A glutamate, projecting from a helix between charged and nonpolar neighbours, marked this site on the target, an Actinomycetes protein of the polyketide cyclase / dehydrase and lipid transport family. The binder was an antibody Fv. Every structure and binding outcome here came from computation rather than experiment.

Target sequence: MRFRDCAVPEGTGLATFRDGSPYLNSSAVEVDLPAGVAVTAPDLARAALARPNLVPERLQPVADALTRVQGVLFKPFGLEPNTSHRKRAMPELATGNRFGPWQVYSVEDGEVVMGDTDPLWDYRVSFLVTGSIARLGVVLRARNKPGEIYYRMMRRMQQRMLRDALERGLQTVAAEAPEAPIADEAR

Starting design: VH: QVQLVQSGAEVKKPGSSVKVSCKASGYPMHKVDVNWVRQAPGQGLEWMGRIFDLIDSRDYNGKFKGRVTITADKSTSTAYMELSSLRSEDTAVYYCARLNPEIFAIEYWGQGTLVTVSS VL: DIVMTQTPLSLPVTPGEPASISCRSSKSLLFPFGYTDFYWYLQKPGQSPQLLIYQYFNRLSGVPDRFSGSGSGTDFTLKISRVEAEDVGVYYCAQELFGLYTFGGGTKVEIK

Folding the sequences together gives this model.
């Protein structure tokens, strides 16, 4: 497996959020890209989150209840009740908008910072591309004891979810990328 | 159009290994998931594993753990599935199949490769 | 481990009549950190499998509108509103979780 657990890199928008106050978790996953693969953080974020996310009707009441009481962990992965089935316009990934389950806080070629504040947690998620390394990171603060307890129980599953989201985004971006001579553009 | 062309049928002895190839045309094999699925005579489909070669990401069905190895060669746009320690129960048609990343579904299938394991 | 159970195993039909195939997954969508996806495939005699339905309910481009997917939780159904002779073959459901796929045992649809 090429994926590695890593720390949130210094000097990033996500690191600025991390350093702003005490946090419960700061972690990321990263993967090396082959030379010549051109991937931007905004393209990766769009690709990773663009899939229609359907919550089966029988699970809608459960998803609603979890969202109201503990629900942040379901939002990032498409269990949010308001997930749209509308397909045609690409969601606008821009500062101040919501993109899929998350608020967009910043959009730069090397880093997109997203996240939310809810009753249990205050968190940010960052797609980061530096040279030949793609990363997806999270910094999370519990707002109360139930939030802290629930997150500690679920933390390892969060790393698997980060890997899956990053890999899915890479599959879409790689499929759209031309084979063209990228070596000349590295100059 | 995406086309997946597999290597020809093979007859193997128990205890040996088989390596089936799957060549893609119309799209680079390494940029999307390639999956391997087998079907024993008169039986259903059984997923064996996958590769996303761009980042060397692999997953295998635990049923085959330790016996299946999936690889890819970017230069020839070819994926390979090797199954070791063959048994008579491994007699099956072996398919390669490619993800369509626009819908995140396995859509494109090879023609299948019959592997017969007999003494 | 996911187990996908299809019923019936065999479904003899008369052309023009409706048909319904059921699939049950042993894993709930309530896996809190998992993404799961659901598909229907048809394997016509002598052919490789072909995708019909993805993401639970979406027909692949080119699949006739007489095919529809429905379901919730762990129970899913493929319906054919009016069976045609070309619909003969074995139908498989499939579920995906974290890149891992599981197929159902298959339902053979044949003309009476």
């Amino acid at each position: 497996m090429r994926f590695r657990d890593c720390a949130v890199p210094e000097g990033t928008g996500l690191a600025t959020f991390r350093d702003g106050s005490p946090y419960l978790n700061s972690s990321a996953v990263e993967v090396d890209l082959p030379a010549g693969v051109a991937v931007t953080a905004p393209d990766l974020a769009r690709a990773a989150l663009a899939r229609p996310n359907l919550v089966p009707e029988r699970l809608q009441p459960v998803a609603d209840a979890l969202t109201r009481v503990q629900g942040v962990l379901f939002k990032p992965f498409g269990l949010e009740p308001n997930t749209s089935h509308r397909k045609r316009a690409m969601p606008e990934l821009a500062t101040g908008n919501r993109f899929g389950p998350w608020q967009v806080y910043s959009v730069e070629d090397g880093e997109v910072v997203m996240g939310d504040t809810d009753p249990l947690w205050d968190y940010r998620v960052s797609f980061l591309v530096t040279g030949s390394i793609a990363r997806l990171g999270v910094v999370l603060r519990a707002r109360n004891k139930p939030g802290e307890i629930y997150y500690r129980m679920m933390r390892r599953m969060q790393q698997r979810m980060l890997r899956d989201a990053l890999e899915r985004g890479l599959q879409t971006v790689a499929a759209e990328a031309p084979e063209a001579p990228i070596a000349d553009e590295a100059r | 159009q995406v086309q997946l062309v597999q290597s020809g049928a093979e007859v193997k002895k128990p205890g040996s290994s088989v390596k089936v190839s799957c060549k893609a045309s119309g799209y680079p094999m390494h940029k999307v998931d390639v999956n391997w699925v087998r079907q024993a005579p008169g039986q259903g489909l059984e997923w064996m594993g996958r590769i996303f070669d761009l980042i060397d990401s692999r997953d295998y069905n635990g049923k085959f753990k330790g016996r299946v190895t999936i690889t890819a060669d970017k230069s020839t746009s070819t994926a390979y599935m090797e199954l070791s320690s063959l048994r008579s129960e491994d007699t099956a048609v072996y398919y390669c199949a490619r993800l369509n990343p626009e819908i995140f579904a396995i859509e494109y299938w090879g023609q299948g490769t019959l592997v017969t394991v007999s003494s | 481990d996911i187990v996908m159970t299809q019923t019936p195993l065999s479904l003899p039909v008369t052309p023009g009549e409706p048909a319904s195939i059921s699939c049950r997954s042993s894993k709930s969508l309530l896996f809190p950190f998992g993404y799961t996806d659901f598909y229907w495939y048809l394997q016509k005699p002598g052919q490789s499998p072909q995708l019909l339905i993805y993401q639970y309910f979406n027909r692949l481009s080119g699949v006739p509108d007489r095919f529809s997917g429905s379901g919730s939780g762990t129970d899913f159904t493929l319906k054919i509103s009016r069976v045609e002779a070309e619909d003969v073959g074995v139908y498989y459901c499939a579920q995906e979780l974290f890149g891992l796929y599981t197929f159902g045992g298959g339902t053979k649809v044949e003309i009476k």

Binder residues are labelled heavy or light and numbered sequentially along each chain; all others belong to the target. Initially, heavy CDR2 surrounded that glutamate, Glu167, while light CDR1 lay against Met154, Met157 and Met161.

The first mutant, heavy Ser57 to Pro, was predicted to bind far less avidly than the starting design. The CDR2 serine had hydrogen-bonded to Glu167, and with proline no reliable pose emerged. Losing the hydroxyl may have been responsible, though proline also constrains the backbone.

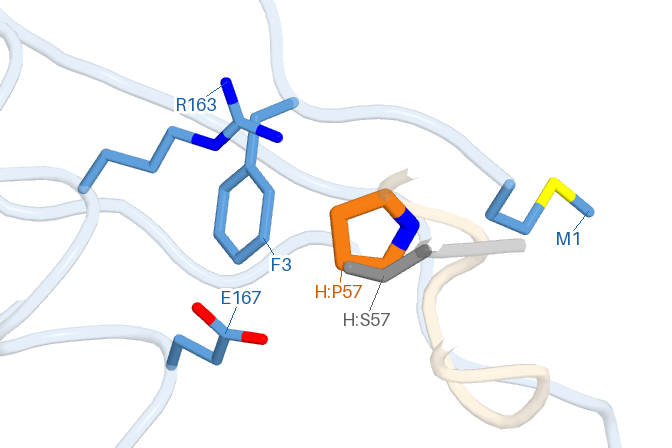
Heavy Ser57 to Pro, with the old side chain gray, the new one orange, and target Met1, Phe3, Arg163 and Glu167 blue. Dashes in these pictures mark polar contacts in a single prediction; a bond that most other predictions lack is treated as absent in the text.

With heavy Ile55 changed to Leu, predicted affinity climbed. This CDR2 residue kept Phe3, Val31 and Leu170 but left Glu167, and heavy Tyr27 stopped resting on Ala175 as the pose moved. Leucine, branching farther from the backbone, may have fitted the nonpolar patch better. This became the working design.

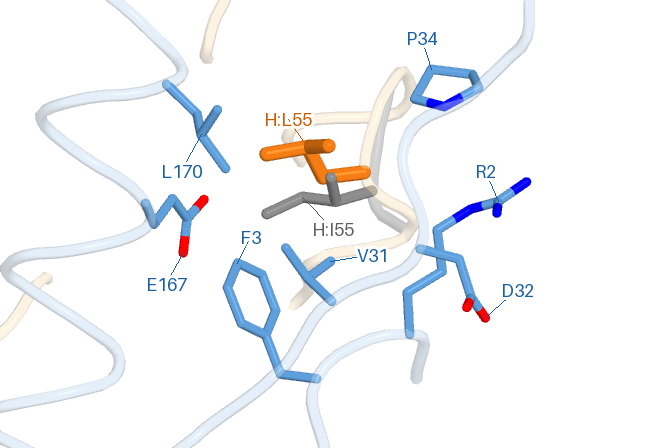
Heavy Ile55 to Leu, beside target Phe3, Val31, Glu167 and Leu170.

For heavy Ser57 to Ile, computed binding was far weaker than the working design's. The serine by now touched Phe3 and hydrogen-bonded to Arg163 and Glu167; the mutant could not be placed with confidence. Like proline, isoleucine lacks a hydroxyl, suggesting a need for a small polar side chain.

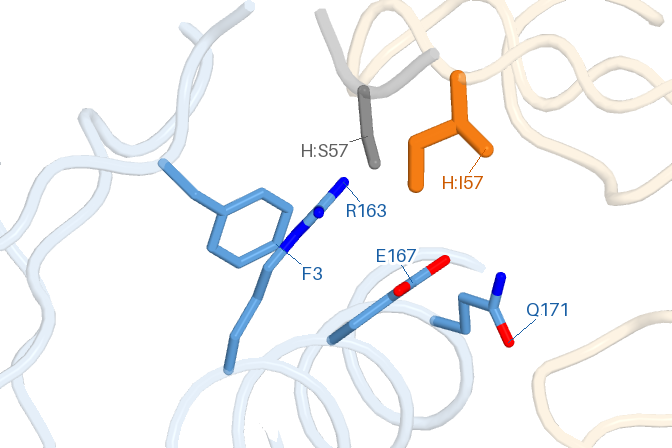
Heavy Ser57 to Ile, with target Phe3, Arg163, Glu167 and Gln171.

The light Tyr56 to Ile mutant was expected to bind about as avidly as the working design. The CDR2 tyrosine had leaned on Leu54, whereas isoleucine found no lasting partner. New contacts from light Phe31 to Met154 and light Phe33 to Trp102 perhaps compensated. Tyrosine stayed.

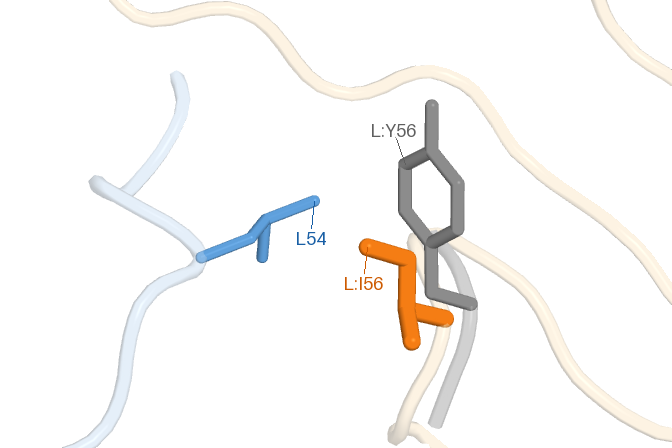
Light Tyr56 to Ile, near target Leu54.

When the adjacent light Gln55 became Ile, modelled affinity was essentially preserved. Isoleucine kept glutamine's contact with Pro52 and added Asn53, while heavy Leu55 lost Val31. The exchange apparently offered no net benefit and was not kept.

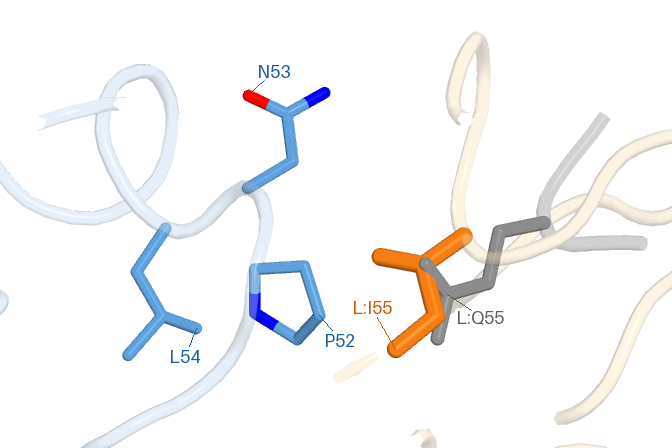
Light Gln55 to Ile, beside target Pro52, Asn53 and Leu54.

For light Glu96 to Gly, in CDR3, predicted binding was stronger than the working design's. Glutamate had formed a salt bridge with Arg168 but sat near the like-charged Asp164. Glycine only grazed Arg168, and the shifted pose brought light Leu30 onto Phe74 and Leu79, and light Phe31 onto Asn82. Relieved repulsion and new packing plausibly outweighed the lost bridge. The mutation was carried forward.

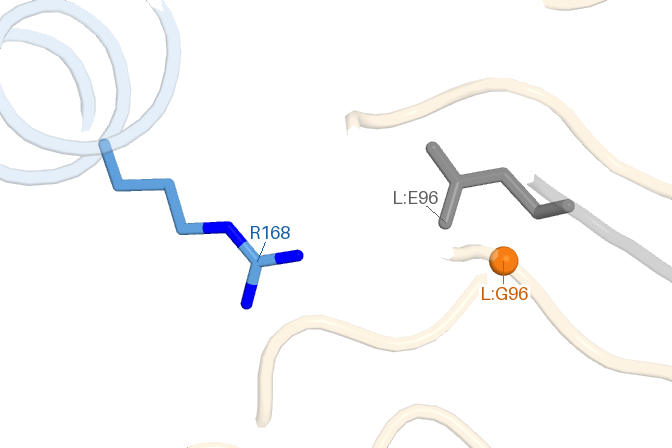
Light Glu96 to Gly, with target Arg168.

The light Pro32 to Phe mutant was predicted to bind more avidly than the working design. In CDR1, proline had touched Leu79; phenylalanine instead settled among Trp102, Trp121, Tyr123, Val125 and Met161. Light Phe31 moved from Asn82 to Met157 and Met161, and light Leu30 gave up its recent contacts. Burying a ring in this aromatic, nonpolar pocket probably explained the gain. The mutation joined the working design.

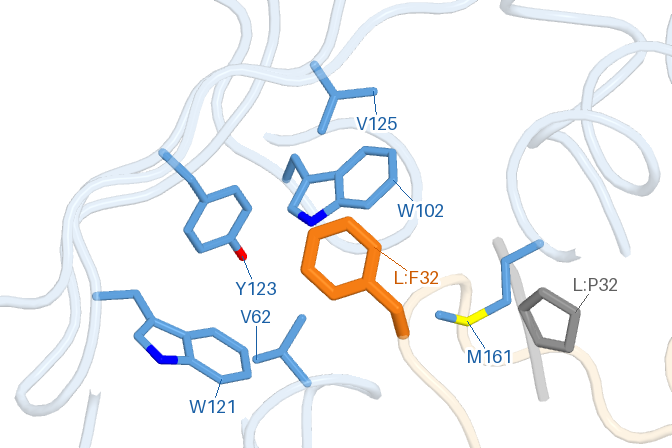
Light Pro32 to Phe, with the old binder overlaid on the new pose, among target Trp102, Trp121, Tyr123, Val125 and Met161.

With light Asn58 changed to Phe, computed affinity fell. This CDR2 position traded His85 for Pro52 and Leu54, and light Phe32 lost Trp102 and Tyr123 as the binder moved. Loosening that pocket may have cost more than new heavy-chain hydrogen bonds to the backbone of Ala174 and Ala175 returned. Asparagine was retained.

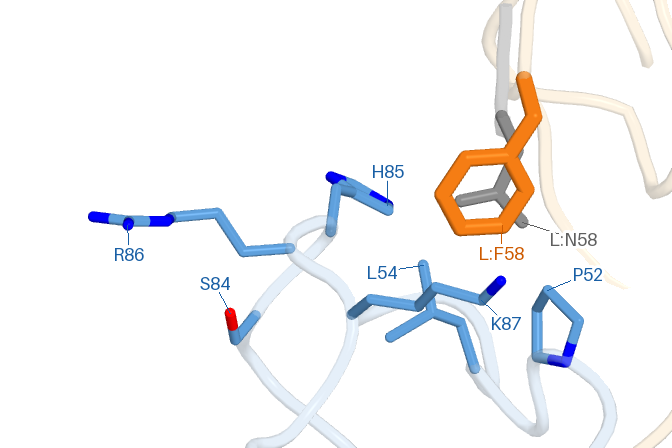
Light Asn58 to Phe, near target Pro52, Leu54 and His85.

For heavy Phe52 to Tyr, modelled binding was on par with the working design's. Either ring at this CDR2 position lay against Gln171, and the added hydroxyl found no evident partner. Phenylalanine remained.

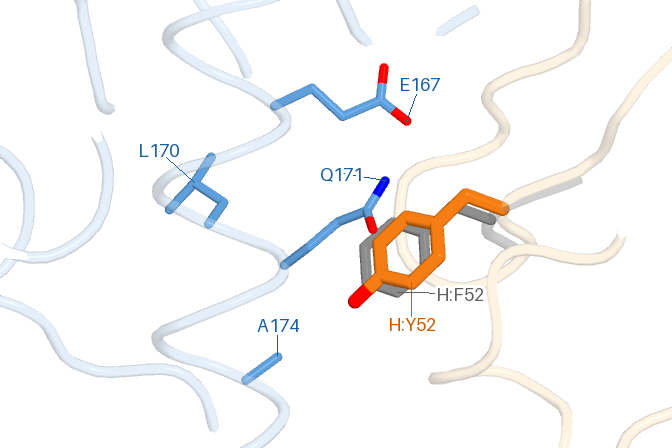
Heavy Phe52 to Tyr, with target Glu167, Leu170, Gln171 and Ala174.

The light Phe31 to Leu mutant was expected to bind roughly as avidly as the working design. Leucine let go of Met154 but held Met157 and Met161, suggesting that these flexible methionines did not require an aromatic partner. It was not adopted.

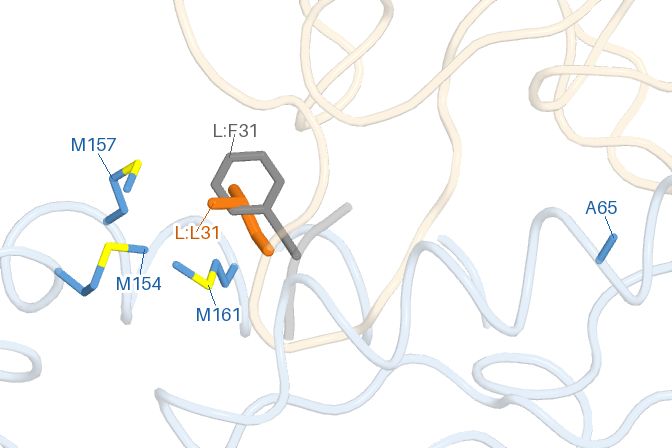
Light Phe31 to Leu, beside target Met154, Met157 and Met161.

When heavy Leu55 became Trp, predicted affinity dropped. Tryptophan retained Phe3, Pro34 and Leu170, added Val31, Gln171 and Ala174, and hydrogen-bonded to the Asp32 backbone. These richer contacts did not explain the decline, although the bulky ring may have strained the fit. Leucine stayed.

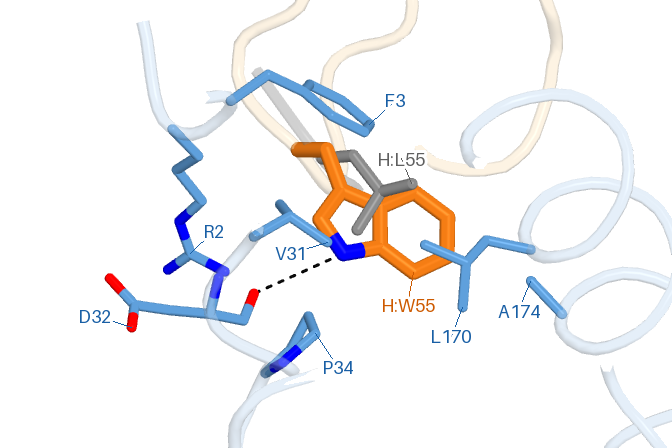
Heavy Leu55 to Trp, among target Phe3, Val31, Asp32, Pro34, Leu170 and Ala174.

For heavy Arg50 to Met, computed binding was far weaker than the working design's. The CDR2 arginine had formed a salt bridge with Glu167, despite lying near Arg160 and Arg163. Neutral methionine scarcely reached Glu167, and light Phe31 lost Met161. The bridge seemed worth much more than any repulsion it brought, and arginine was kept.

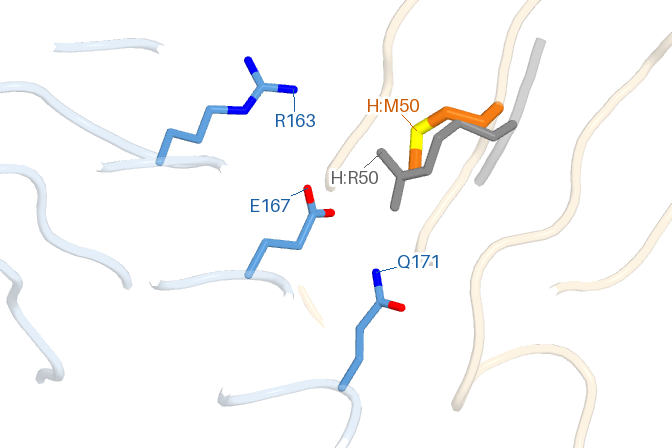
Heavy Arg50 to Met, with target Arg163, Glu167 and Gln171.

The light Phe31 to His mutant was modelled to bind about as avidly as the working design. Histidine kept Met161, lost Met154 and Met157, and hydrogen-bonded to Asp164. A polar contact may have offset the reduced packing, and, as with leucine, the position appeared tolerant. The working design was unchanged.

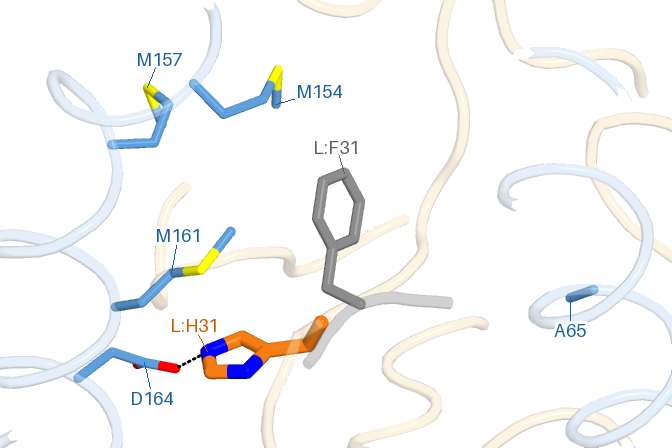
Light Phe31 to His, near target Met154, Met157, Met161 and Asp164.

With light Gly96 changed to Arg, predicted affinity declined. Where glycine had merely brushed Arg168, arginine bridged to Asp164 but placed its charge near Arg168, mirroring glutamate's conflict. Light Phe31 also lost Met157 and Met161, and light Phe32 lost Trp102. A long side chain of either charge seemed ill suited here, and glycine remained.

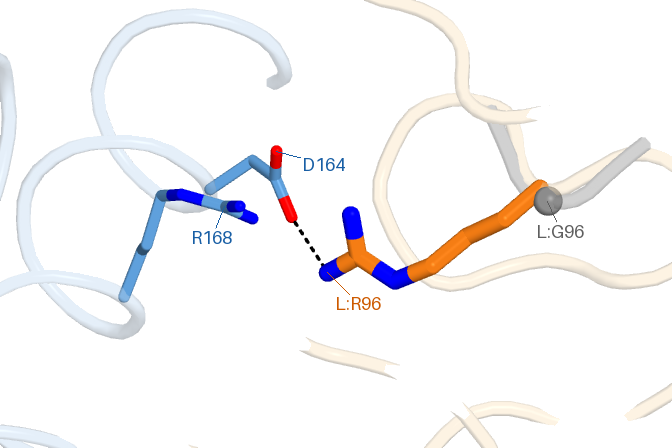
Light Gly96 to Arg, with target Asp164 and Arg168.

For heavy Pro28 to Lys, in CDR1, computed binding was comparable to the working design's. Proline had made no persistent contact, and lysine only skimmed Glu179 and Glu185, probably too loosely for the opposite charges to matter. The mutation was left out.

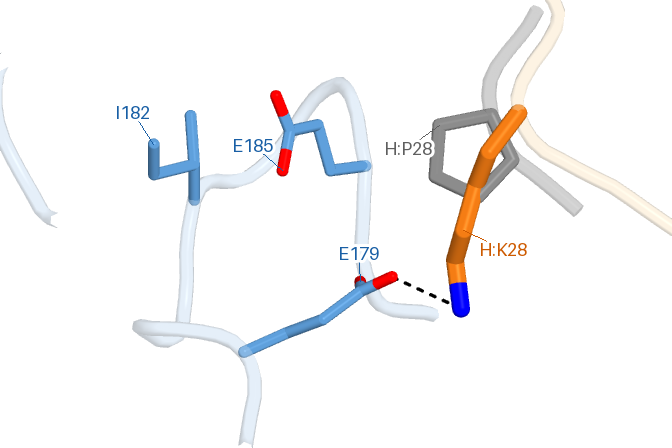
Heavy Pro28 to Lys, near target Glu179, Ile182 and Glu185.

The best design overall combined heavy Ile55 to Leu, light Glu96 to Gly and light Pro32 to Phe. It was predicted to bind far better than the start, through a confidently modelled interface.

Final design: VH: QVQLVQSGAEVKKPGSSVKVSCKASGYPMHKVDVNWVRQAPGQGLEWMGRIFDLLDSRDYNGKFKGRVTITADKSTSTAYMELSSLRSEDTAVYYCARLNPEIFAIEYWGQGTLVTVSS VL: DIVMTQTPLSLPVTPGEPASISCRSSKSLLFFFGYTDFYWYLQKPGQSPQLLIYQYFNRLSGVPDRFSGSGSGTDFTLKISRVEAEDVGVYYCAQGLFGLYTFGGGTKVEIK

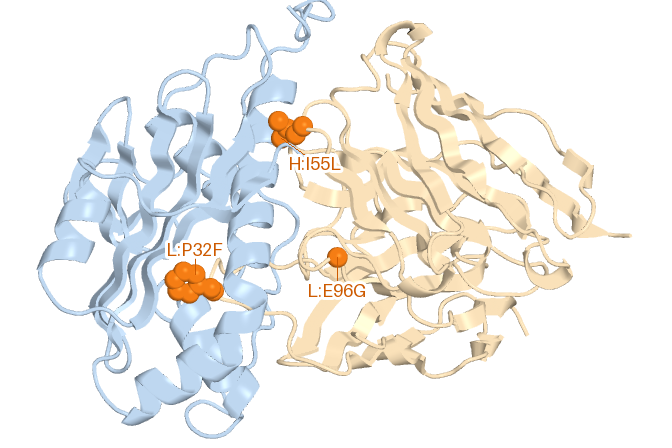
The whole final complex, with the target pale blue, the binder pale orange and the side chains that differ from the start as orange spheres.

On the heavy chain, the predictions favored polar partners for Glu167: a positive arginine at 50 and a small, hydrogen-bonding serine at 57. Replacing either brought the largest losses. Beside them, heavy 55 did best with leucine against Phe3, Pro34 and Leu170. On the light chain, they favored an aromatic ring at 32 for the pocket formed by Trp102, Trp121 and Tyr123, and glycine at 96 near Asp164 and Arg168. Light Phe33, light Phe98 and heavy Phe104 also packed against the target, and heavy Asp59 paired with Arg160 and Arg163, but none was varied.

Heavy 28 and 52 and light 31, 55 and 56 tolerated the substitutions tried without gain. The predictions argued against nonpolar replacements at heavy 50 and 57, either charge at light 96, and large rings at heavy 55 or light 58, even where those rings reached more of the target.